The binder, a nanobody, covered a patch of strands and neighbouring loops on the UPF0212 protein ENP88_05795 from Archaeoglobi, where small and branched hydrophobic side chains lay among acidic ones. All structures here, and all gains, losses and neutral effects, were estimated by computation and not measured.

Target sequence: MPDYIVAVQVGWIVKKVKSVEDAIRIAIAEAGKKLSPDLSFVRINVGTLDCPKCGSTFKSAFLVSKTALVGLVLEMKVFNAQSKEHAERIAKREIGKRMPNIAIEVLDVKEI

Starting nanobody: EVQLVESGGGLVQAGGSLRLSCVASGIIVAVAKLAWYRQPPGNERDWVATIGYMTTDYADSVKGRFTVSRDNAKNTLYLQMNSLEPEDTATYYCWDKKRKIWGQGTLVTVSS

This is the structural model for those sequences.
Amino acid sequence: MPDYIVAVQVGWIVKKVKSVEDAIRIAIAEAGKKLSPDLSFVRINVGTLDCPKCGSTFKSAFLVSKTALVGLVLEMKVFNAQSKEHAERIAKREIGKRMPNIAIEVLDVKEI
Amino acid sequence: EVQLVESGGGLVQAGGSLRLSCVASGIIVAVAKLAWYRQPPGNERDWVATIGYMTTDYADSVKGRFTVSRDNAKNTLYLQMNSLEPEDTATYYCWDKKRKIWGQGTLVTVSS
């Protein structure tokens, strides 16, 4: 059965920050902590944010009143999955366990 | 507002090359799943190529001759077309399936 890389996008809330740059750095660190230790191999990159009403995509972060919403992309390697769809379900389930109440959108799946 | 604008079409001799551009606004090309379609005169739109976050895919008829790519800094999707044939004559469209948005199209005419 093949291996896959699954890329998912999440929105991360960072409180008590004064800049978008700091918010992004903190979001990456906090997400990494939530994935540790079992999913420490998941790569975390800067992502984007979607507007739910208009469908427009914002760049990596949005800061209002010292609270930021940061888009992150998580790249998870999934071994021995039955299909692309199976790999997607595994990735969403495993990440979701560590990030409750966070919506997870699959961006892409690549067979290795 | 999401908008896709194609350019780069024109008249080219068989065997020649042409690069099409699709400039996006309101979405981030780096994470989007975008496609090229083409509509030959008097025919339906045919899928040409897709680019995702980590993947590319091509119709069999263009594989090896066409390359899809993007420039994230310019928020632009490209279609490099080599070894053009008269059968490649069509209006070429950029497509965002998630948002159901087409560009206006750019005409490519390949002469024998």
């Amino acid at each position: 059965m093949p291996d896959y890389i699954v890329a998912v996008q999440v929105g991360w809330i960072v409180k008590k920050v004064k800049s978008v740059e700091d918010a992004i750095r903190i979001a990456i660190a906090e997400a990494g902590k939530k994935l540790s230790p079992d999913l420490s191999f998941v790569r975390i990159n800067v992502g984007t944010l979607d507007c739910p009403k208009c469908g427009s995509t914002f760049k990596s972060a949005f800061l209002v009143s010292k609270t930021a919403l940061v888009g992150l992309v998580l790249e998870m390697k999934v071994f021995n999955a039955q299909s692309k769809e199976h790999a997607e379900r595994i990735a969403k389930r495993e990440i979701g366990k560590r990030m409750p109440n966070i919506a997870i959108e699959v961006l892409d799946v690549k067979e290795i | 507002e999401v908008q896709l604008v194609e350019s780069g079409g024109g008249l080219v001799q068989a065997g020649g090359s042409l690069r099409l551009s699709c400039v996006a606004s309101g979405i981030i090309v780096a994470v989007a799943k975008l496609a090229w379609y083409r509509q030959p005169p008097g025919n339906e739109r045919d899928w040409v190529a897709t680019i995702g976050y980590m993947t590319t895919d091509y119709a069999d008829s263009v594989k090896g001759r066409f390359t899809v790519s993007r420039d994230n800094a310019k928020n632009t999707l490209y279609l490099q077309m080599n070894s053009l044939e008269p059968e490649d004559t069509a209006t070429y469209y950029c497509w965002d399936k998630k948002r159901k948005i087409w560009g206006q199209g750019t005409l490519v005419t390949v002469s024998s």

Residues are numbered sequentially along each chain, not by an antibody scheme. The starting design served as the first running best.

## G52D and K98L

The binder's Gly52, in CDR2, grazed the target's Asp108, while Lys98, in CDR3, formed salt bridges with Asp50 and Glu105. Scoring G52D with K98L suggested far poorer binding. The mutant could not be placed with confidence. Adding an acid and removing a base probably both suited this acidic surface badly.

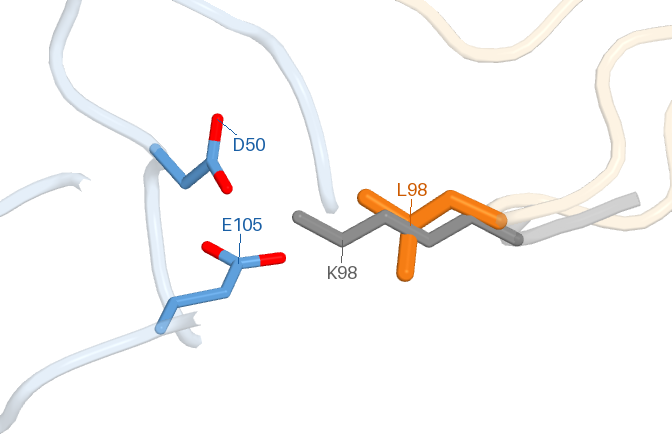
K98L near the target's Asp50 and Glu105, laid onto the earlier pose, with the old side chain gray, the new one orange and target residues blue. The close-ups each come from a single predicted structure, whose polar contacts are dashed; a bond that most other predictions lack is treated as absent in the text.

## G52F

This substitution changed Gly52 alone, beside the target's Asp108. Our model suggested that G52F greatly hindered recognition. No reliable pose emerged. The ring may have lacked room, or the loop may have needed a backbone shape that glycine adopts easily.

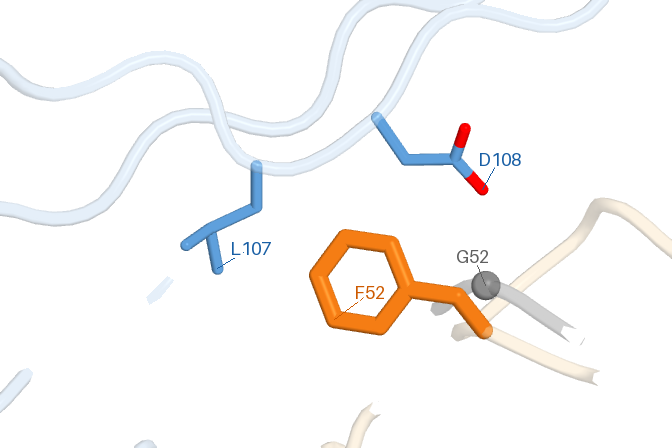
G52F beside the target's Leu107 and Asp108.

## M54H and T55D

In CDR2, Met54 lay against the target's Ile5, Val6, Ala7 and Asp108 through Lys110, while Thr55 hydrogen-bonded to Asp108 and touched Lys110. The predicted outcome of M54H with T55D was a large loss of binding. The binding mode became uncertain. Histidine may have been too polar for the hydrophobic patch, and aspartate may have repelled Asp108.

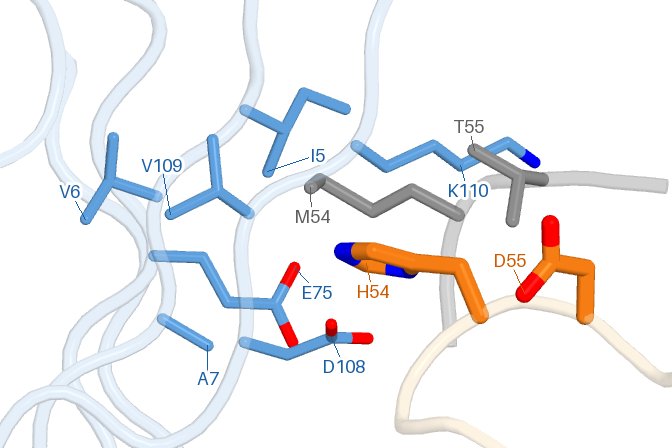
M54H and T55D with the target's Ile5, Ala7, Asp108 and Lys110.

## M54W

Here only Met54 changed, over the target's Ile5 and Ala7. Against the running best, M54W was predicted to make a poorer binder. Tryptophan kept methionine's contacts and reached the target's Glu75, but the binder's Tyr53 stopped packing there, suggesting that the larger ring crowded its neighbour.

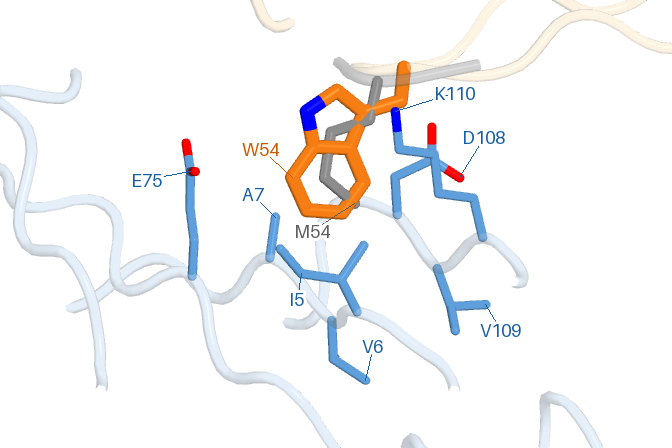
M54W among the target's Ile5, Ala7, Glu75 and Lys110.

## G52R and T55H

The binder's Gly52 and Thr55 both met the target's Asp108, and Thr55 also touched Lys110. The computed verdict on G52R with T55H was strongly destabilizing for binding. Arg52 rested against Asp108 without a salt bridge, and His55 kept the hydrogen bonds but lost the packing. The binder's Ile28 and Tyr53 also lost contacts, so the added bulk may have shifted the whole fit.

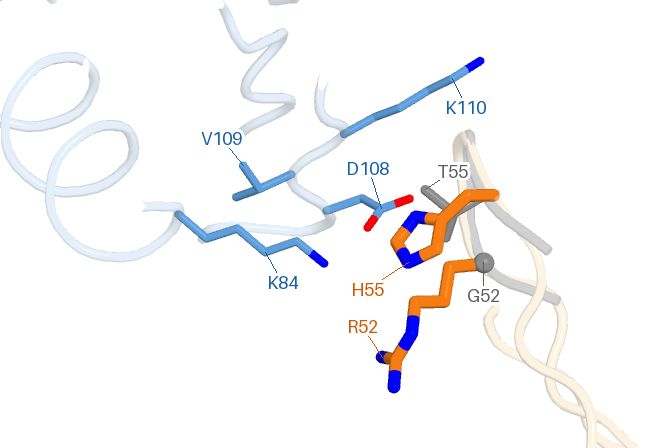
G52R and T55H near the target's Asp108 and Lys110.

## T55N and R99H

Thr55 bonded to the target's Asp108, while Arg99, in CDR3, paired with Asp50 and hydrogen-bonded to Thr57 and the Gly55 backbone. Once T55N and R99H were in the sequence, predicted affinity was far lower. Asn55 kept threonine's contacts and added a bond to the Val109 backbone, whereas His99 held only Gly55. The lost salt bridge was a plausible cause, though neither substitution was tested alone.

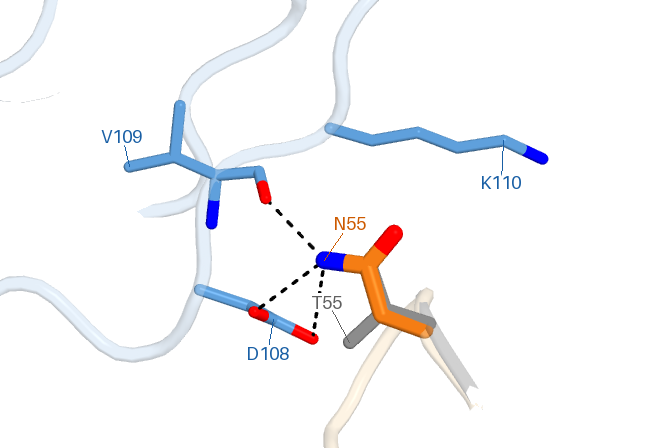
T55N beside the target's Asp108, Val109 and Lys110.

## G52R and Y53E

Next to Gly52, the binder's Tyr53 lay across the target's Ala7, Val73, Glu75, Leu107 and Asp108, hydrogen-bonding to Glu75 and, through its backbone, Asp108. Scoring G52R with Y53E suggested much weaker binding. No dependable placement was found. Glutamate removed the ring and would have brought negative charge near Glu75, although Arg52 may also have contributed.

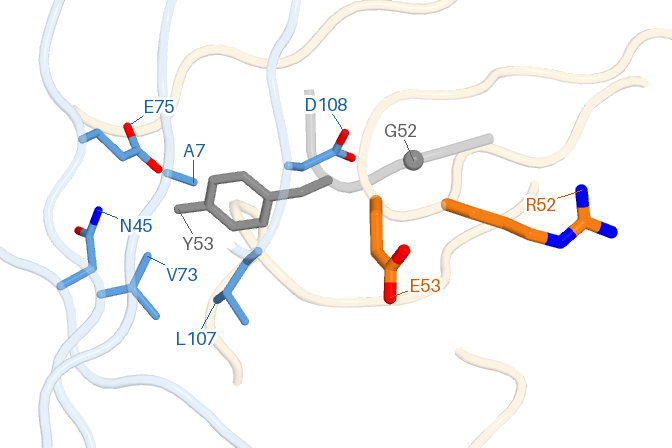
G52R and Y53E with the target's Ala7, Val73, Glu75 and Asp108.

## I28D and M54L

Ile28, in CDR1, touched the target's Thr48 and Thr57, and Met54 covered the patch around Ile5 and Ala7. Our model suggested that I28D with M54L enhanced recognition, and this mutant became the running best.

Asp28 hydrogen-bonded to Thr48 and packed against Phe58, while Leu54 kept methionine's contacts except Val6. The binder's Lys33 gained a salt bridge with Asp108, although Gly26 lost its backbone bond to Thr57. A polar partner for Thr48 and a compact hydrophobe at position 54 may both have helped.

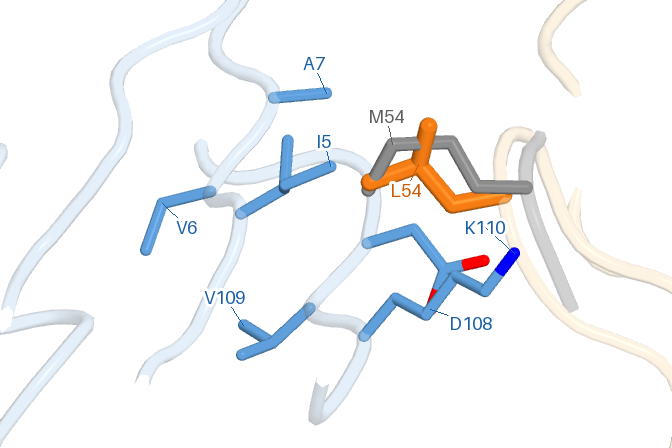
M54L against the target's Ile5, Ala7, Asp108 and Lys110.

## Y53S and T55S

Tyr53 covered the target's Ala7 and Val73 and now bonded to Asn45 as well as Glu75, while Thr55 held Asp108. The modelled outcome of Y53S with T55S was a steep loss of binding. The pose was unresolved. Both serines kept a hydroxyl, but probably lacked the reach and packing surface of the originals.

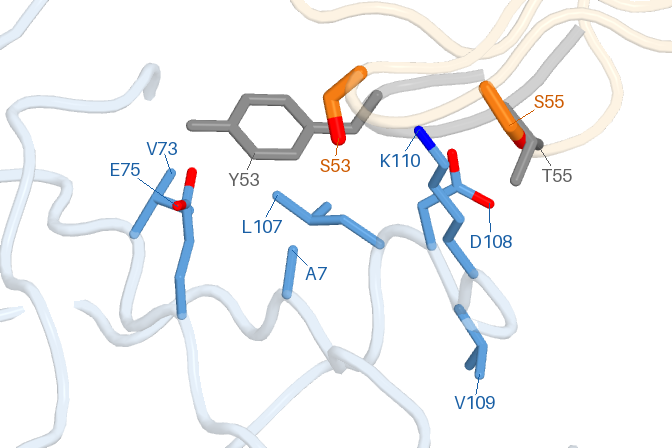
Y53S and T55S with the target's Ala7, Val73, Glu75 and Asp108.

## G52E and T55W

The binder's Gly52 still brushed the target's Asp108, to which Thr55 was hydrogen-bonded. Against the running best, G52E with T55W was predicted to make a far poorer binder. The mutant found no convincing pose, perhaps because it put both an acid and a bulky ring beside Asp108.

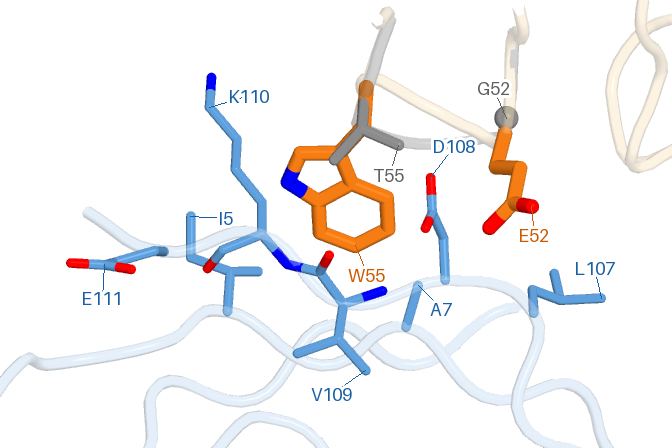
G52E and T55W, laid onto the earlier pose, near the target's Leu107, Asp108 and Lys110.

## A30R and L34M

Neither Ala30 nor Leu34, both in CDR1, made lasting contact with the target. The computed verdict on A30R with L34M was stabilizing for binding, and both were carried forward.

Arg30 reached the target's Val46 backbone with a hydrogen bond, while Met34 made no steady contact. The binder's Val31 regained packing on Thr48, though Asp28 lost its bond there. Arginine's reach was the more visible explanation, but an indirect effect of Met34 remained possible.

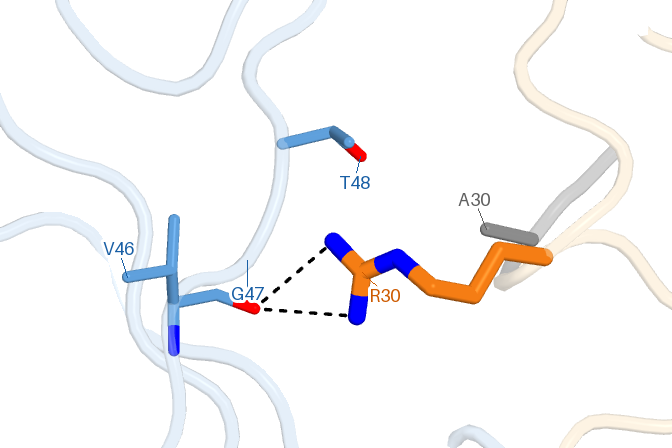
A30R beside the target's Val46, Gly47 and Thr48.

## L54A and R99N

Leu54 rested on the target's Ile5, Ala7, Asp108 and Lys110, and Arg99 held Asp50, Gly55 and Thr57. With L54A and R99N in the sequence, expected affinity was much lower. Ala54 kept only its backbone bond to Asp108 and packing on Lys110, Asn99 had no steady partner, and the binder's Lys33 lost its salt bridge. Both new side chains were probably too short.

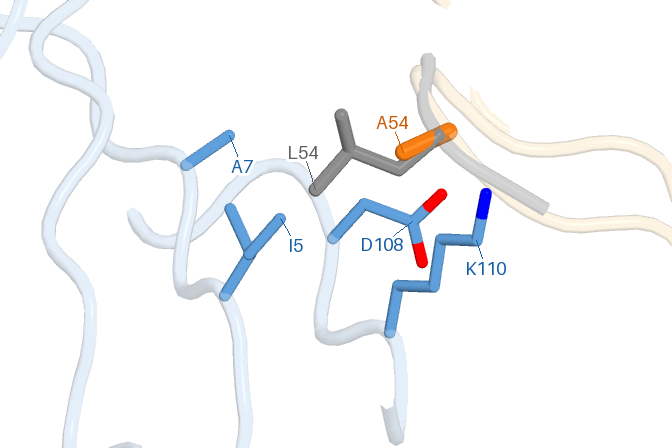
L54A with the target's Ile5, Ala7, Asp108 and Lys110.

## Y53E and L54Y

Together, the binder's Tyr53 and Leu54 covered the target's Ile5, Ala7 and Val73, with Tyr53 bonded to Asn45 and Glu75. Scoring Y53E with L54Y suggested far poorer binding. No trustworthy complex was obtained. A ring at position 54 apparently could not make up for an acid replacing the ring at 53, and may itself have fitted badly.

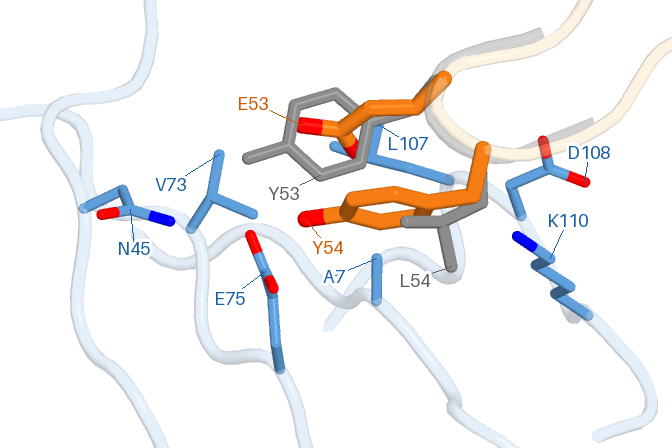
Y53E and L54Y, laid onto the earlier pose, with the target's Ala7, Val73, Glu75 and Lys110.

## V31L

Val31, in CDR1, touched the target's Thr48. Our model suggested that V31L improved recognition, making this mutant the running best. Leucine kept Thr48 and extended to Gly47 and Val73, probably filling space that valine could not reach. The binder's Asp28 recovered its bond to Thr48 and Lys98 packed against Glu105, while Tyr53 lost its bond to Asn45.

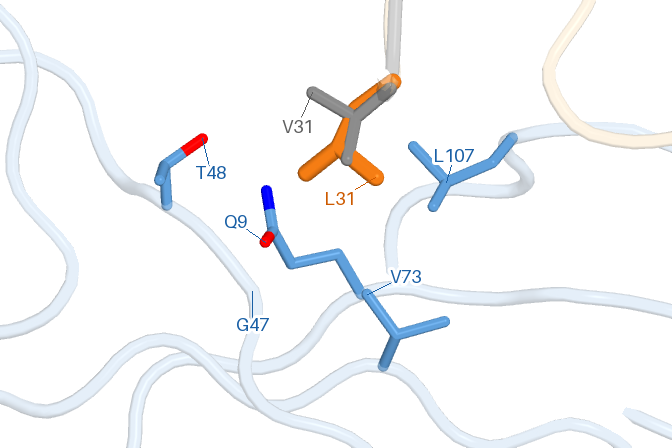
V31L among the target's Gly47, Thr48 and Val73.

## L31G

The binder's Leu31 now sat against the target's Gly47, Thr48 and Val73. The predicted outcome of L31G was a large loss of binding. Glycine only skimmed Leu107, and the Asp28 hydrogen bond and Lys33 salt bridge disappeared. Leucine had apparently both filled this site and steadied the surrounding loop.

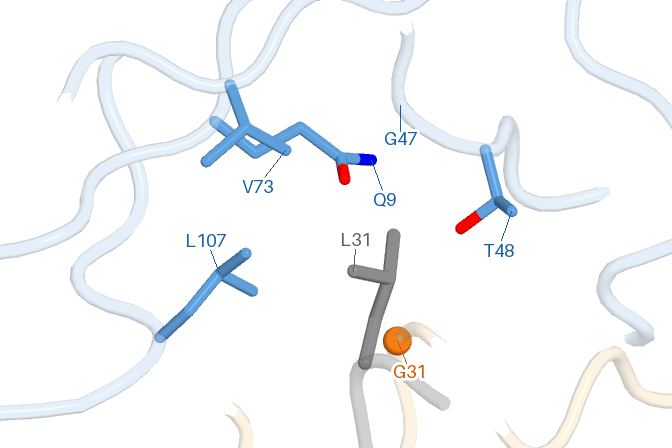
L31G near the target's Gly47, Thr48, Val73 and Leu107.

## R30N and L54W

Arg30 bonded to the target's Val46 backbone, and Leu54 covered Ile5 and Ala7. Against the running best, R30N with L54W was predicted to make a much weaker binder. Asn30 had no steady contact. Trp54 spread onto Val6, Glu75 and Val109, but the binder's Asp28 lost its hold on Thr48 and Phe58, and Lys33 its salt bridge. As with M54W, the larger ring may have disturbed other contacts.

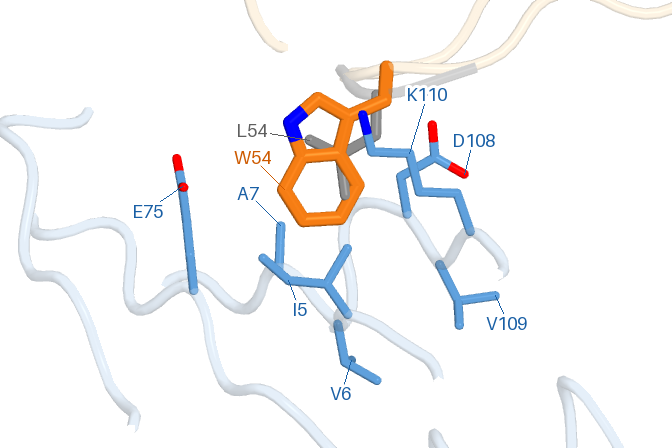
L54W among the target's Ile5, Ala7, Glu75 and Lys110.

## L31N

This substitution put a polar side chain of similar size where Leu31 met the target's Gly47, Thr48 and Val73. The computed verdict on L31N was strongly destabilizing for binding. Asparagine hydrogen-bonded to Gln9 and Thr48 and touched Leu107, but left Gly47 and Val73, and the binder's Arg30 lost its bond to Val46. The new polar contacts seemingly did not repay the lost hydrophobic packing.

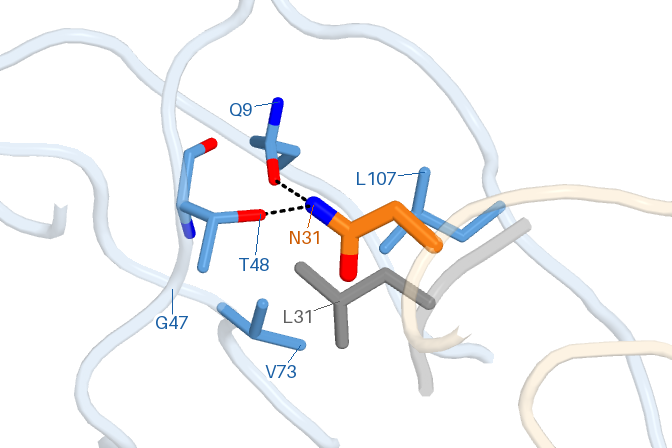
L31N among the target's Gln9, Thr48, Val73 and Leu107.

## What the predictions favored

The best design overall carried I28D, A30R, V31L, L34M and M54L. It had a confidently modelled interface and was predicted to bind far better than the start.

Final nanobody: EVQLVESGGGLVQAGGSLRLSCVASGIDVRLAKMAWYRQPPGNERDWVATIGYLTTDYADSVKGRFTVSRDNAKNTLYLQMNSLEPEDTATYYCWDKKRKIWGQGTLVTVSS

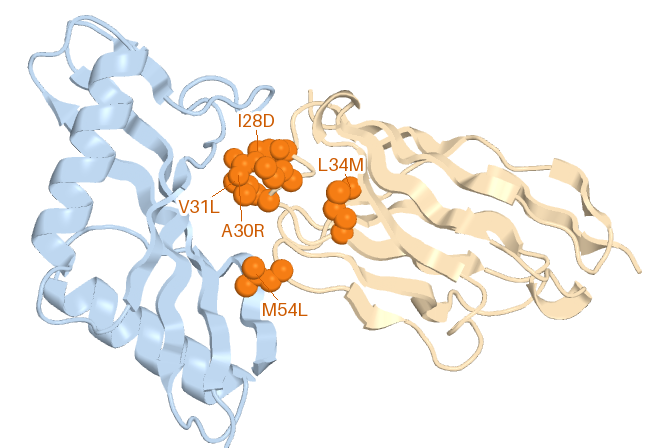
The final complex, with the target pale blue, the binder pale orange and side chains that differ from the start as orange spheres.

In CDR2, the predictions favored Tyr53 over the target's Ala7, Val73 and Glu75, a medium-sized hydrophobe such as Leu54 over Ile5 and Ala7, and Thr55 bonded to Asp108, all following Gly52. In CDR1, they favored leucine at 31 against Gly47, Thr48 and Val73, supported by Asp28 at Thr48 and Arg30 at the Val46 backbone. The basic Lys33, Lys98 and Arg99 complemented the target's Asp108, Glu105 and Asp50.

Only positions 31, 52 and 54 were ever changed alone, so the other preferences were less certain. The predictions argued against replacing Gly52, placing tryptophan at 54, putting glycine or asparagine at 31, adding acids to CDR2, or removing the positive charges from CDR3.